The target was a nuclear transport factor 2-like protein from Comatulida.

Target sequence: MTAANPDPSQLLAQQFTGYFYEKFQSNREQLAPLFEETSTMTFEGACFKGREQIMAKLMSLPMNMQRILSTADCQALDNTFFIVFIVGQVKSDDDHPHGFAETFLLKNVNGQISIMNSFFRLILHNV

Starting nanobody (both chains numbered sequentially): QVQLQESGGGLVQAGGSLRLSCAASGRLIFFPELGWYRQAPGKERELVATITNDGSTNYADSVRGRFTIARDNAKNTVYLQMNSLNPEDTAVYYCNAKIGLKGTSDAFQYWGQGTQVTVSS

Structure prediction before any mutation:
């Protein structure tokens, strides 16, 4: 029995996740168009609303901060919205890696993907 | 992965017609732009036709009026009807699906393996 092909929304979300991390690490400013004026990001409990606040926060993070080892799950809510849930590790400088969880609500309108919501949390031992 | 599989190619006499089909292993409605491209020996791959979810089409000048692209999202299939074929249409035809990233020129693309069309005089 051959395995069935993966769901298109799952494959697309995996590609989006790879794209996001690559740009975050190599060309972070290029993420700005993906956020809309109504987008929100909760980063370690702090809320950032709109492209300017979100990008200001992302650009404030260490440039050597990289996301390593990640896996993603995806659910299509309908033909427009889907949720991506990511668990992985992040590392800055010579520190040991820390676990993290990140969630995106993605919007696909007329073939263009944007980010409506995101959540980022470090996973700490005593959380 | 999304897999695209072309069919309907073959040998046809000049002036004849062929209908290419491209079946997808996923839901085409998530891919707002679908298209057909072709590559003749020794030439670069070139656009033939595209179609969006809203039904808008675009055709290369060399095929306008002779080729028609259509999509059937319920059957996960995109078609290329090719009429009035001439030897210059001889090429491998590739199915393509795209989804873009807002505000950028970047897109995720998915290609089929291609199907040969040969037009004899």
């Amino acid at each position: 029995m051959t395995a069935a092909n993966p769901d298109p929304s799952q494959l697309l979300a995996q590609q989006f996740t790879g794209y996001f991390y690559e740009k975050f690490q190599s060309n972070r400013e290029q993420l700005a168009p993906l956020f809309e004026e109504t987008s929100t990001m909760t980063f370690e409990g702090a809320c950032f609303k709109g492209r300017e606040q979100i990008m200001a926060k992302l650009m404030s993070l260490p440039m050597n901060m990289q996301r390593i080892l990640s896996t993603a799950d995806c659910q299509a809510l309908d033909n427009t919205f889907f949720i991506v849930f990511i668990v992985g590790q992040v590392k800055s400088d010579d520190d040991h890696p820390h676990g993290f969880a990140e969630t995106f609500l993605l919007k696909n309108v007329n073939g263009q993907i944007s980010i409506m919501n995101s959540f980022f949390r470090l996973i700490l031992h005593n959380v | 992965q999304v897999q695209l599989q072309e069919s309907g190619g073959g040998l046809v006499q000049a002036g004849g017609s062929l209908r290419l089909s491209c079946a997808a292993s996923g839901r085409l409605i998530f891919f707002p732009e679908l298209g057909w491209y072709r590559q003749a020996p020794g030439k670069e791959r070139e656009l033939v036709a595209t179609i969006t979810n809203d039904g808008s089409t675009n055709y290369a000048d060399s095929v306008r009026g002779r080729f028609t692209i259509a999509r059937d999202n319920a059957k996960n299939t995109v078609y290329l009807q090719m009429n009035s074929l001439n030897p210059e249409d001889t090429a491998v035809y590739y199915c393509n699906a795209k989804i873009g990233l807002k505000g950028t020129s970047d897109a995720f693309q998915y290609w089929g393996q291609g199907t040969q069309v040969t037009v004899s005089s």

All structures and outcomes here were computed, and none was confirmed by experiment.

In round 1, giving the binder Ile99 to Val and Gly100 to Ser in CDR3 was predicted to improve binding greatly. The smaller Val99 still met the target's Leu12 but no longer Gly111 or Ile113. Ser100 kept the backbone hydrogen bonds to those two residues and added packing against the target's Gln112. The binder's CDR1 also reached the target's Ser9, Cys74 and Ala76, so the gain may have reflected a wider adjustment. Both substitutions entered the current lead.

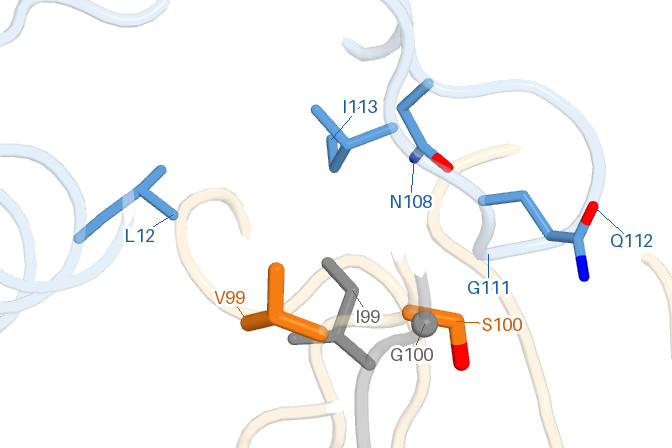
Ile99 to Val and Gly100 to Ser near target Leu12, Gly111, Gln112 and Ile113, with old side chains gray, new ones orange and target residues blue. Each close-up shows one of several predicted models, with close polar atoms joined by dashes; the discussion ignores those that don't recur across predictions.

Round 2 modeled Pro32 to Lys in CDR1 with Ser100 to Gly, and the pair appeared to enhance binding. Pro32 had touched the target's Asn108, Gly111 and Ile113, whereas Lys32 met only Gly111. Gly100 gave up Gln112 but kept its backbone bonds. As the binder shifted, its Phe30 gained packing and a backbone hydrogen bond with the target's Asn108, and its Val99 reached Ile113. That reseating may explain the benefit, and this design became the current lead.

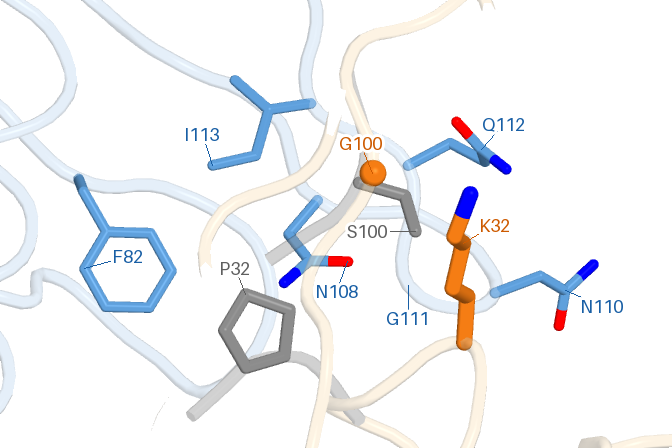
Pro32 to Lys and Ser100 to Gly, with target Asn108, Gly111, Gln112 and Ile113.

Versus the current lead, round 3's Gly103 to Arg and Phe108 to Asp, both in CDR3, were predicted to bind far worse. Gly103 had only grazed the target's Pro33, but Phe108 had rested on the helical patch of Leu12, Gln15, Phe16 and Tyr19. Neither replacement held a steady contact, and the binder docked differently. A carboxylate probably suited that largely nonpolar patch poorly. Neither substitution was kept.

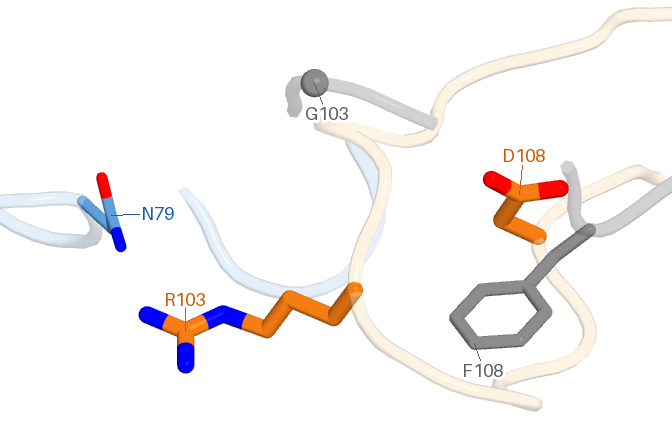
Gly103 to Arg and Phe108 to Asp in the superimposed binders, with target Asn79.

The binder bearing Asp106 to Lys and Phe108 to Asn, in round 4, was expected to engage the target far less tightly than the current lead. No reliable placement emerged. In CDR3, Asp106 had hydrogen-bonded to the target's Tyr19 and formed a salt bridge with Lys23. Reversing its charge could have introduced repulsion, while Asn108 lacked the ring that had covered the helix. The pair was dropped.

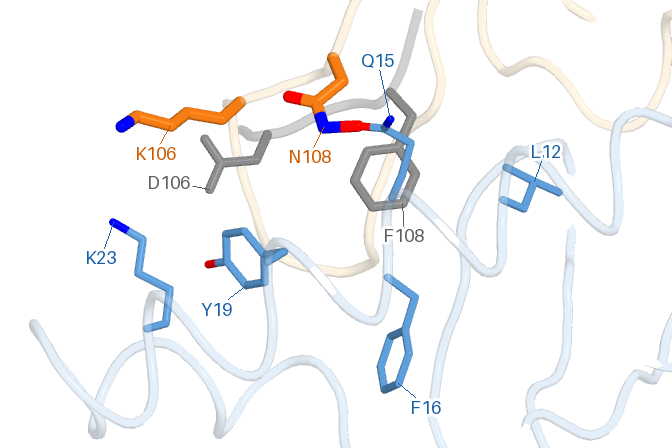
Asp106 to Lys and Phe108 to Asn, with target Leu12, Gln15, Phe16, Tyr19 and Lys23.

Given Gly100 to Leu and Leu101 to Glu in round 5, the binder was predicted to bind much worse. Again the model could not place it with confidence. Gly100 had contributed backbone bonds, while Leu101 had nestled among the target's Tyr19, Leu34 and Ile113. Burying a charge there was a plausible cost, though this round could not separate the substitutions. The current lead stood.

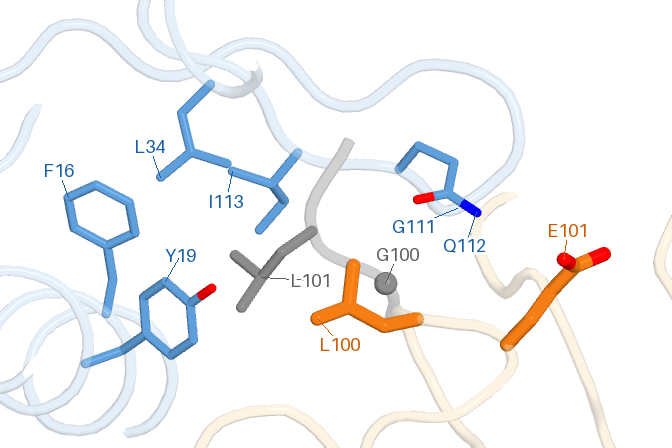
Gly100 to Leu and Leu101 to Glu overlaid on the lead, with target Tyr19, Leu34, Gly111 and Ile113.

Round 6 modeled Lys32 to Ser with Lys102 to Ser, which appeared to impair binding severely. Ser32 only brushed the target's Asn110 and Gly111. In CDR3, Lys102 had formed a salt bridge with the target's Glu36 and a backbone bond with Ile113. Ser102 lost both and bonded to the Gly111 backbone instead, while the binder's Asp106 lost its hydrogen bond to Tyr19. The charge pair may have helped hold the loop in register. Both lysines stayed.

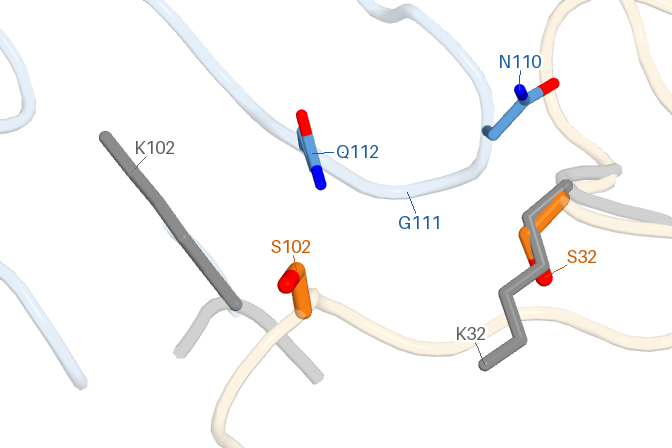
Lys32 to Ser and Lys102 to Ser in the superimposed binders, with target Asn110, Gly111 and Gln112.

Against the current lead, Gly100 to Met with Thr104 to Tyr in round 7 gave far weaker predicted binding. Met100 preserved the backbone bonds and touched the target's Gln112. Thr104 had made little contact, whereas Tyr104 met the target's Pro33 and hydrogen-bonded to the Gln30 backbone. However, the binder's Lys102 now lay near the target's like-charged Arg51, and Phe30 lost its packing on Asn108. These changes may have outweighed the new contacts, and the variant was set aside.

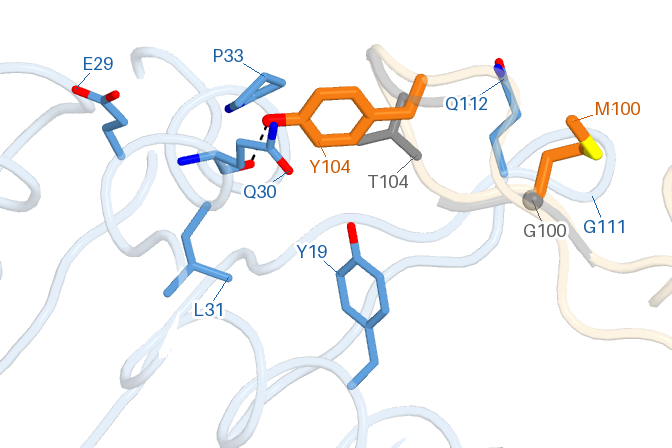
Gly100 to Met and Thr104 to Tyr, with target Gln30, Pro33, Gly111 and Gln112.

In round 8, the binder bearing Phe30 to Tyr and Gly100 to Pro was modeled as holding the target far less tightly. Phe30 had packed against the target's Leu12, Phe82 and Asn108, but Tyr30 retained only Phe82 and the backbone bond to Asn108. Pro100 bonded to Ile113 but no longer to Gly111. Proline has no backbone NH to donate, which probably disrupted the pairing. Neither was retained.

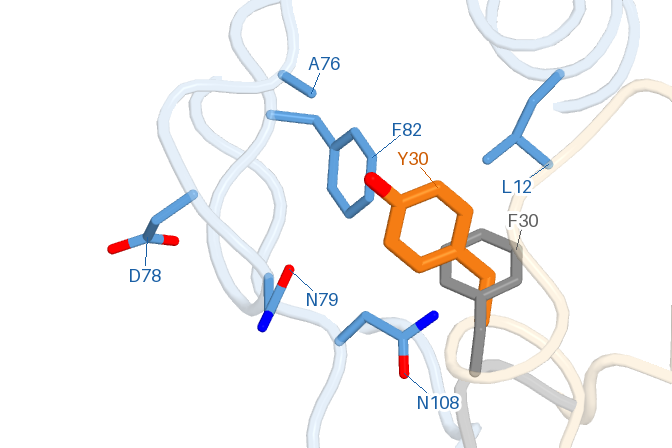
Phe30 to Tyr, with target Leu12, Phe82 and Asn108.

With Arg27 to Asn in CDR1 and Gly100 to Leu, round 9's binder was expected to bind about as well as the current lead. Asn27 loosened Arg27's contact with the target's Asn79. Leu100 kept both backbone bonds and added packing against the target's Gln112. Position 100 thus seemed to tolerate bulk, pointing to Glu101 as the likelier problem in round 5. The lead was unchanged.

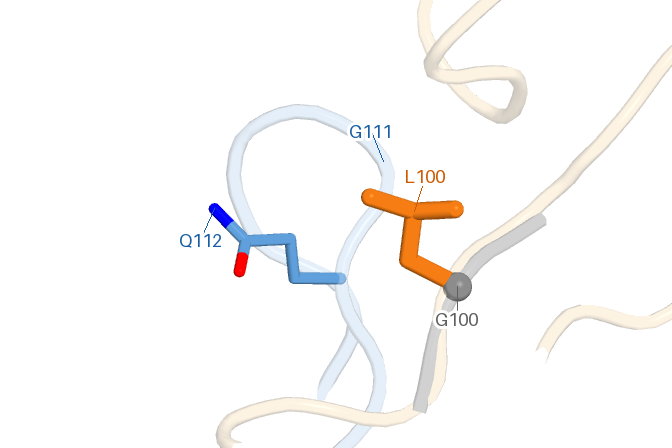
Gly100 to Leu, with target Gly111 and Gln112.

Round 10 modeled Leu101 to Gln and Gly103 to Phe, and binding appeared much weaker. No dependable complex was predicted. Gln101 put a polar amide where leucine had met the target's Tyr19, Leu34 and Ile113, and Phe103 added bulk to a residue that had merely skimmed Pro33. Either could have unsettled CDR3, and both were discarded.

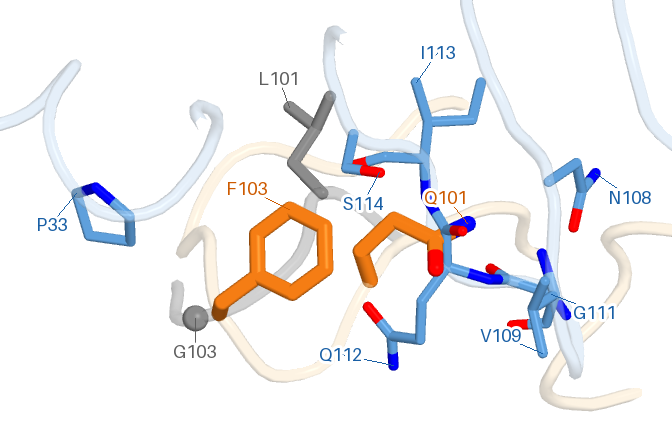
Leu101 to Gln and Gly103 to Phe overlaid on the lead, with target Pro33, Gln112 and Ile113.

Compared with the current lead, round 11's Phe30 to Tyr and Gly103 to Glu were predicted to bind far worse. The binder adopted another orientation, with Tyr30 only grazing the target's Pro8 and Leu12. Glu103 met the target's Tyr19 and hydrogen-bonded to Gln112. Arg, Phe and Glu at 103 had each accompanied a large loss, suggesting the loop needed glycine's small size or flexibility, though none was tested alone. The pair was not kept.

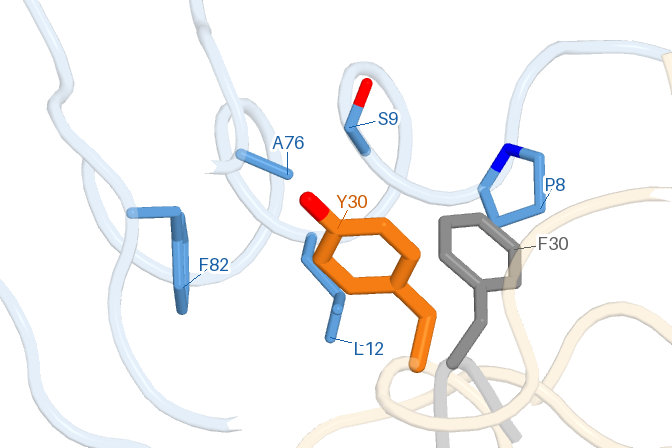
Phe30 to Tyr in the superimposed binders, with target Pro8, Leu12 and Phe82.

The binder bearing Leu101 to Ile and Tyr110 to Phe, in round 12, was computed to engage less tightly than the current lead. Ile101 kept the target's Tyr19 and Leu34 but lost Ile113 and the backbone bond to Gln112, hinting that shape mattered as well as hydrophobicity. At the end of CDR3, Phe110 kept the target's Leu11 but lost Tyr110's packing and hydrogen bond with Gln15. Neither was carried forward.

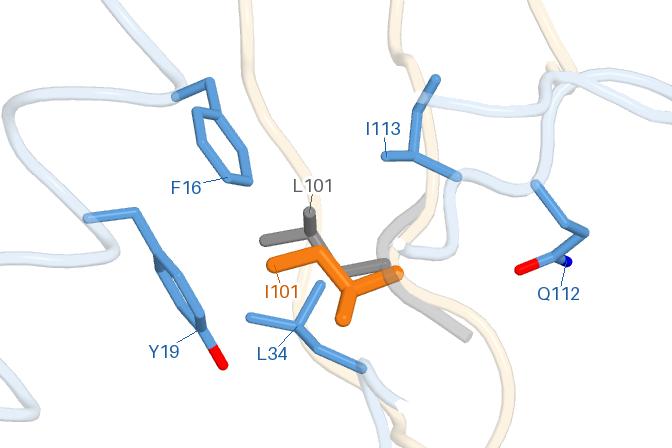
Leu101 to Ile, with target Tyr19, Leu34, Gln112 and Ile113.

Given Gly100 to Leu and Tyr110 to Thr in round 13, the binder was predicted to bind much as before. Leu100 again preserved the backbone pairing. Thr110 scarcely reached the target's Leu11 and lost Gln15, which hydrogen-bonded to the backbone of the binder's Gln109 instead. Tyr110 therefore looked dispensable, making Ile101 the likelier cost in round 12. The current lead remained.

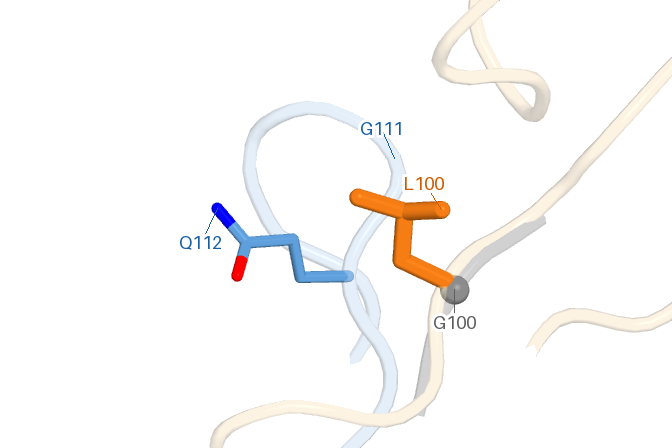
Gly100 to Leu, with target Gly111 and Gln112.

Round 14 modeled Lys32 to Pro with Phe108 to Leu, which appeared to weaken binding sharply. Pro32 still met the target's Gly111, but the binder's Phe30 lost its packing on Asn108. Leu108 kept the target's Gln15 and Phe16 while losing Leu12 and Tyr19. Leucine seemed too small to span the patch, although undoing Lys32 may also have contributed. Both were rejected.

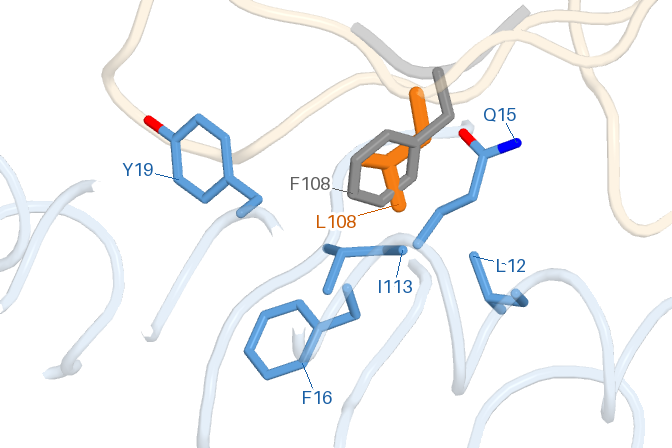
Phe108 to Leu, with target Leu12, Gln15, Phe16 and Tyr19.

Versus the current lead, Phe30 to Tyr with Tyr110 to Gln in round 15 gave roughly equal predicted binding. Tyr30 left the target's Leu12 but kept Phe82 and Asn108, reached Ala76 and Asn79, and hydrogen-bonded to the Asp78 and Phe81 backbones. Gln110 retained the Leu11 contact and Gln15 hydrogen bond. Tyr30 could apparently be accommodated, so its partner substitutions probably mattered in rounds 8 and 11. The lead was not replaced.

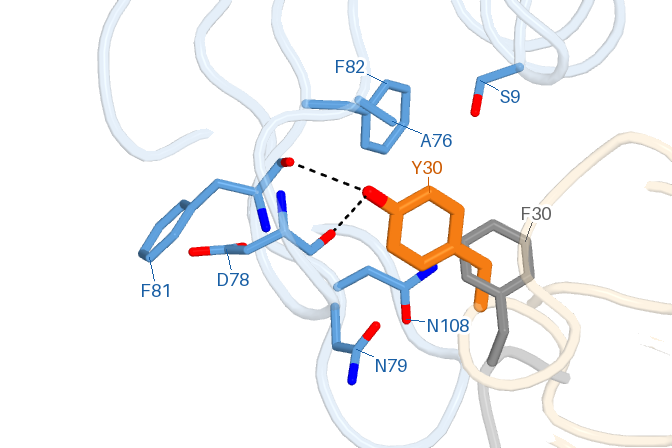
Phe30 to Tyr, with target Asp78, Asn79, Phe81, Phe82 and Asn108.

The best design came from round 2. It carried Pro32 to Lys and Ile99 to Val, had a confidently modeled interface, and was predicted to bind far better than the starting nanobody.

Its sequence was: QVQLQESGGGLVQAGGSLRLSCAASGRLIFFKELGWYRQAPGKERELVATITNDGSTNYADSVRGRFTIARDNAKNTVYLQMNSLNPEDTAVYYCNAKVGLKGTSDAFQYWGQGTQVTVSS

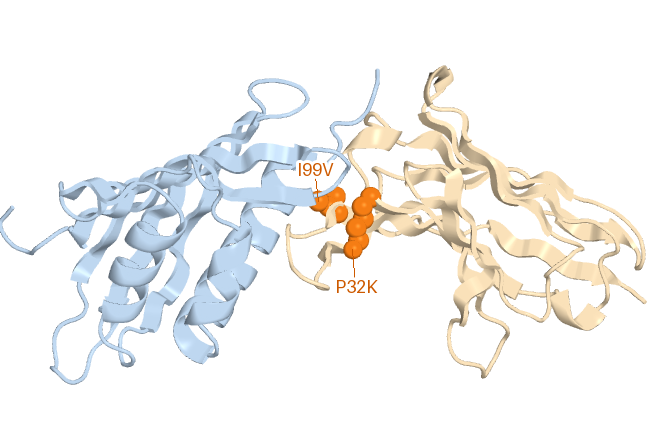
The final complex, with the target pale blue, the binder pale orange and the side chains differing from the start as orange spheres.

Although every substitution was tested in a pair, the predictions consistently favored a CDR3 whose backbone at 100 and 102 paired with the target's Gly111 and Ile113. They favored Leu101 among the target's Tyr19, Leu34 and Ile113, and Phe108 across Leu12, Gln15, Phe16 and Tyr19. Around these, they preferred a positive residue at 102 facing the target's Glu36, a negative one at 106 facing Lys23, and an aromatic at 30 against Phe82 and Asn108, with Lys32 and Val99 retained. Binder positions 27 and 110 appeared permissive, and 100 accepted Gly, Ser or Leu. The predictions argued against polar or reshaped side chains at 101 and 108, losing either salt bridge, proline at 100, and added bulk at 103 or 104.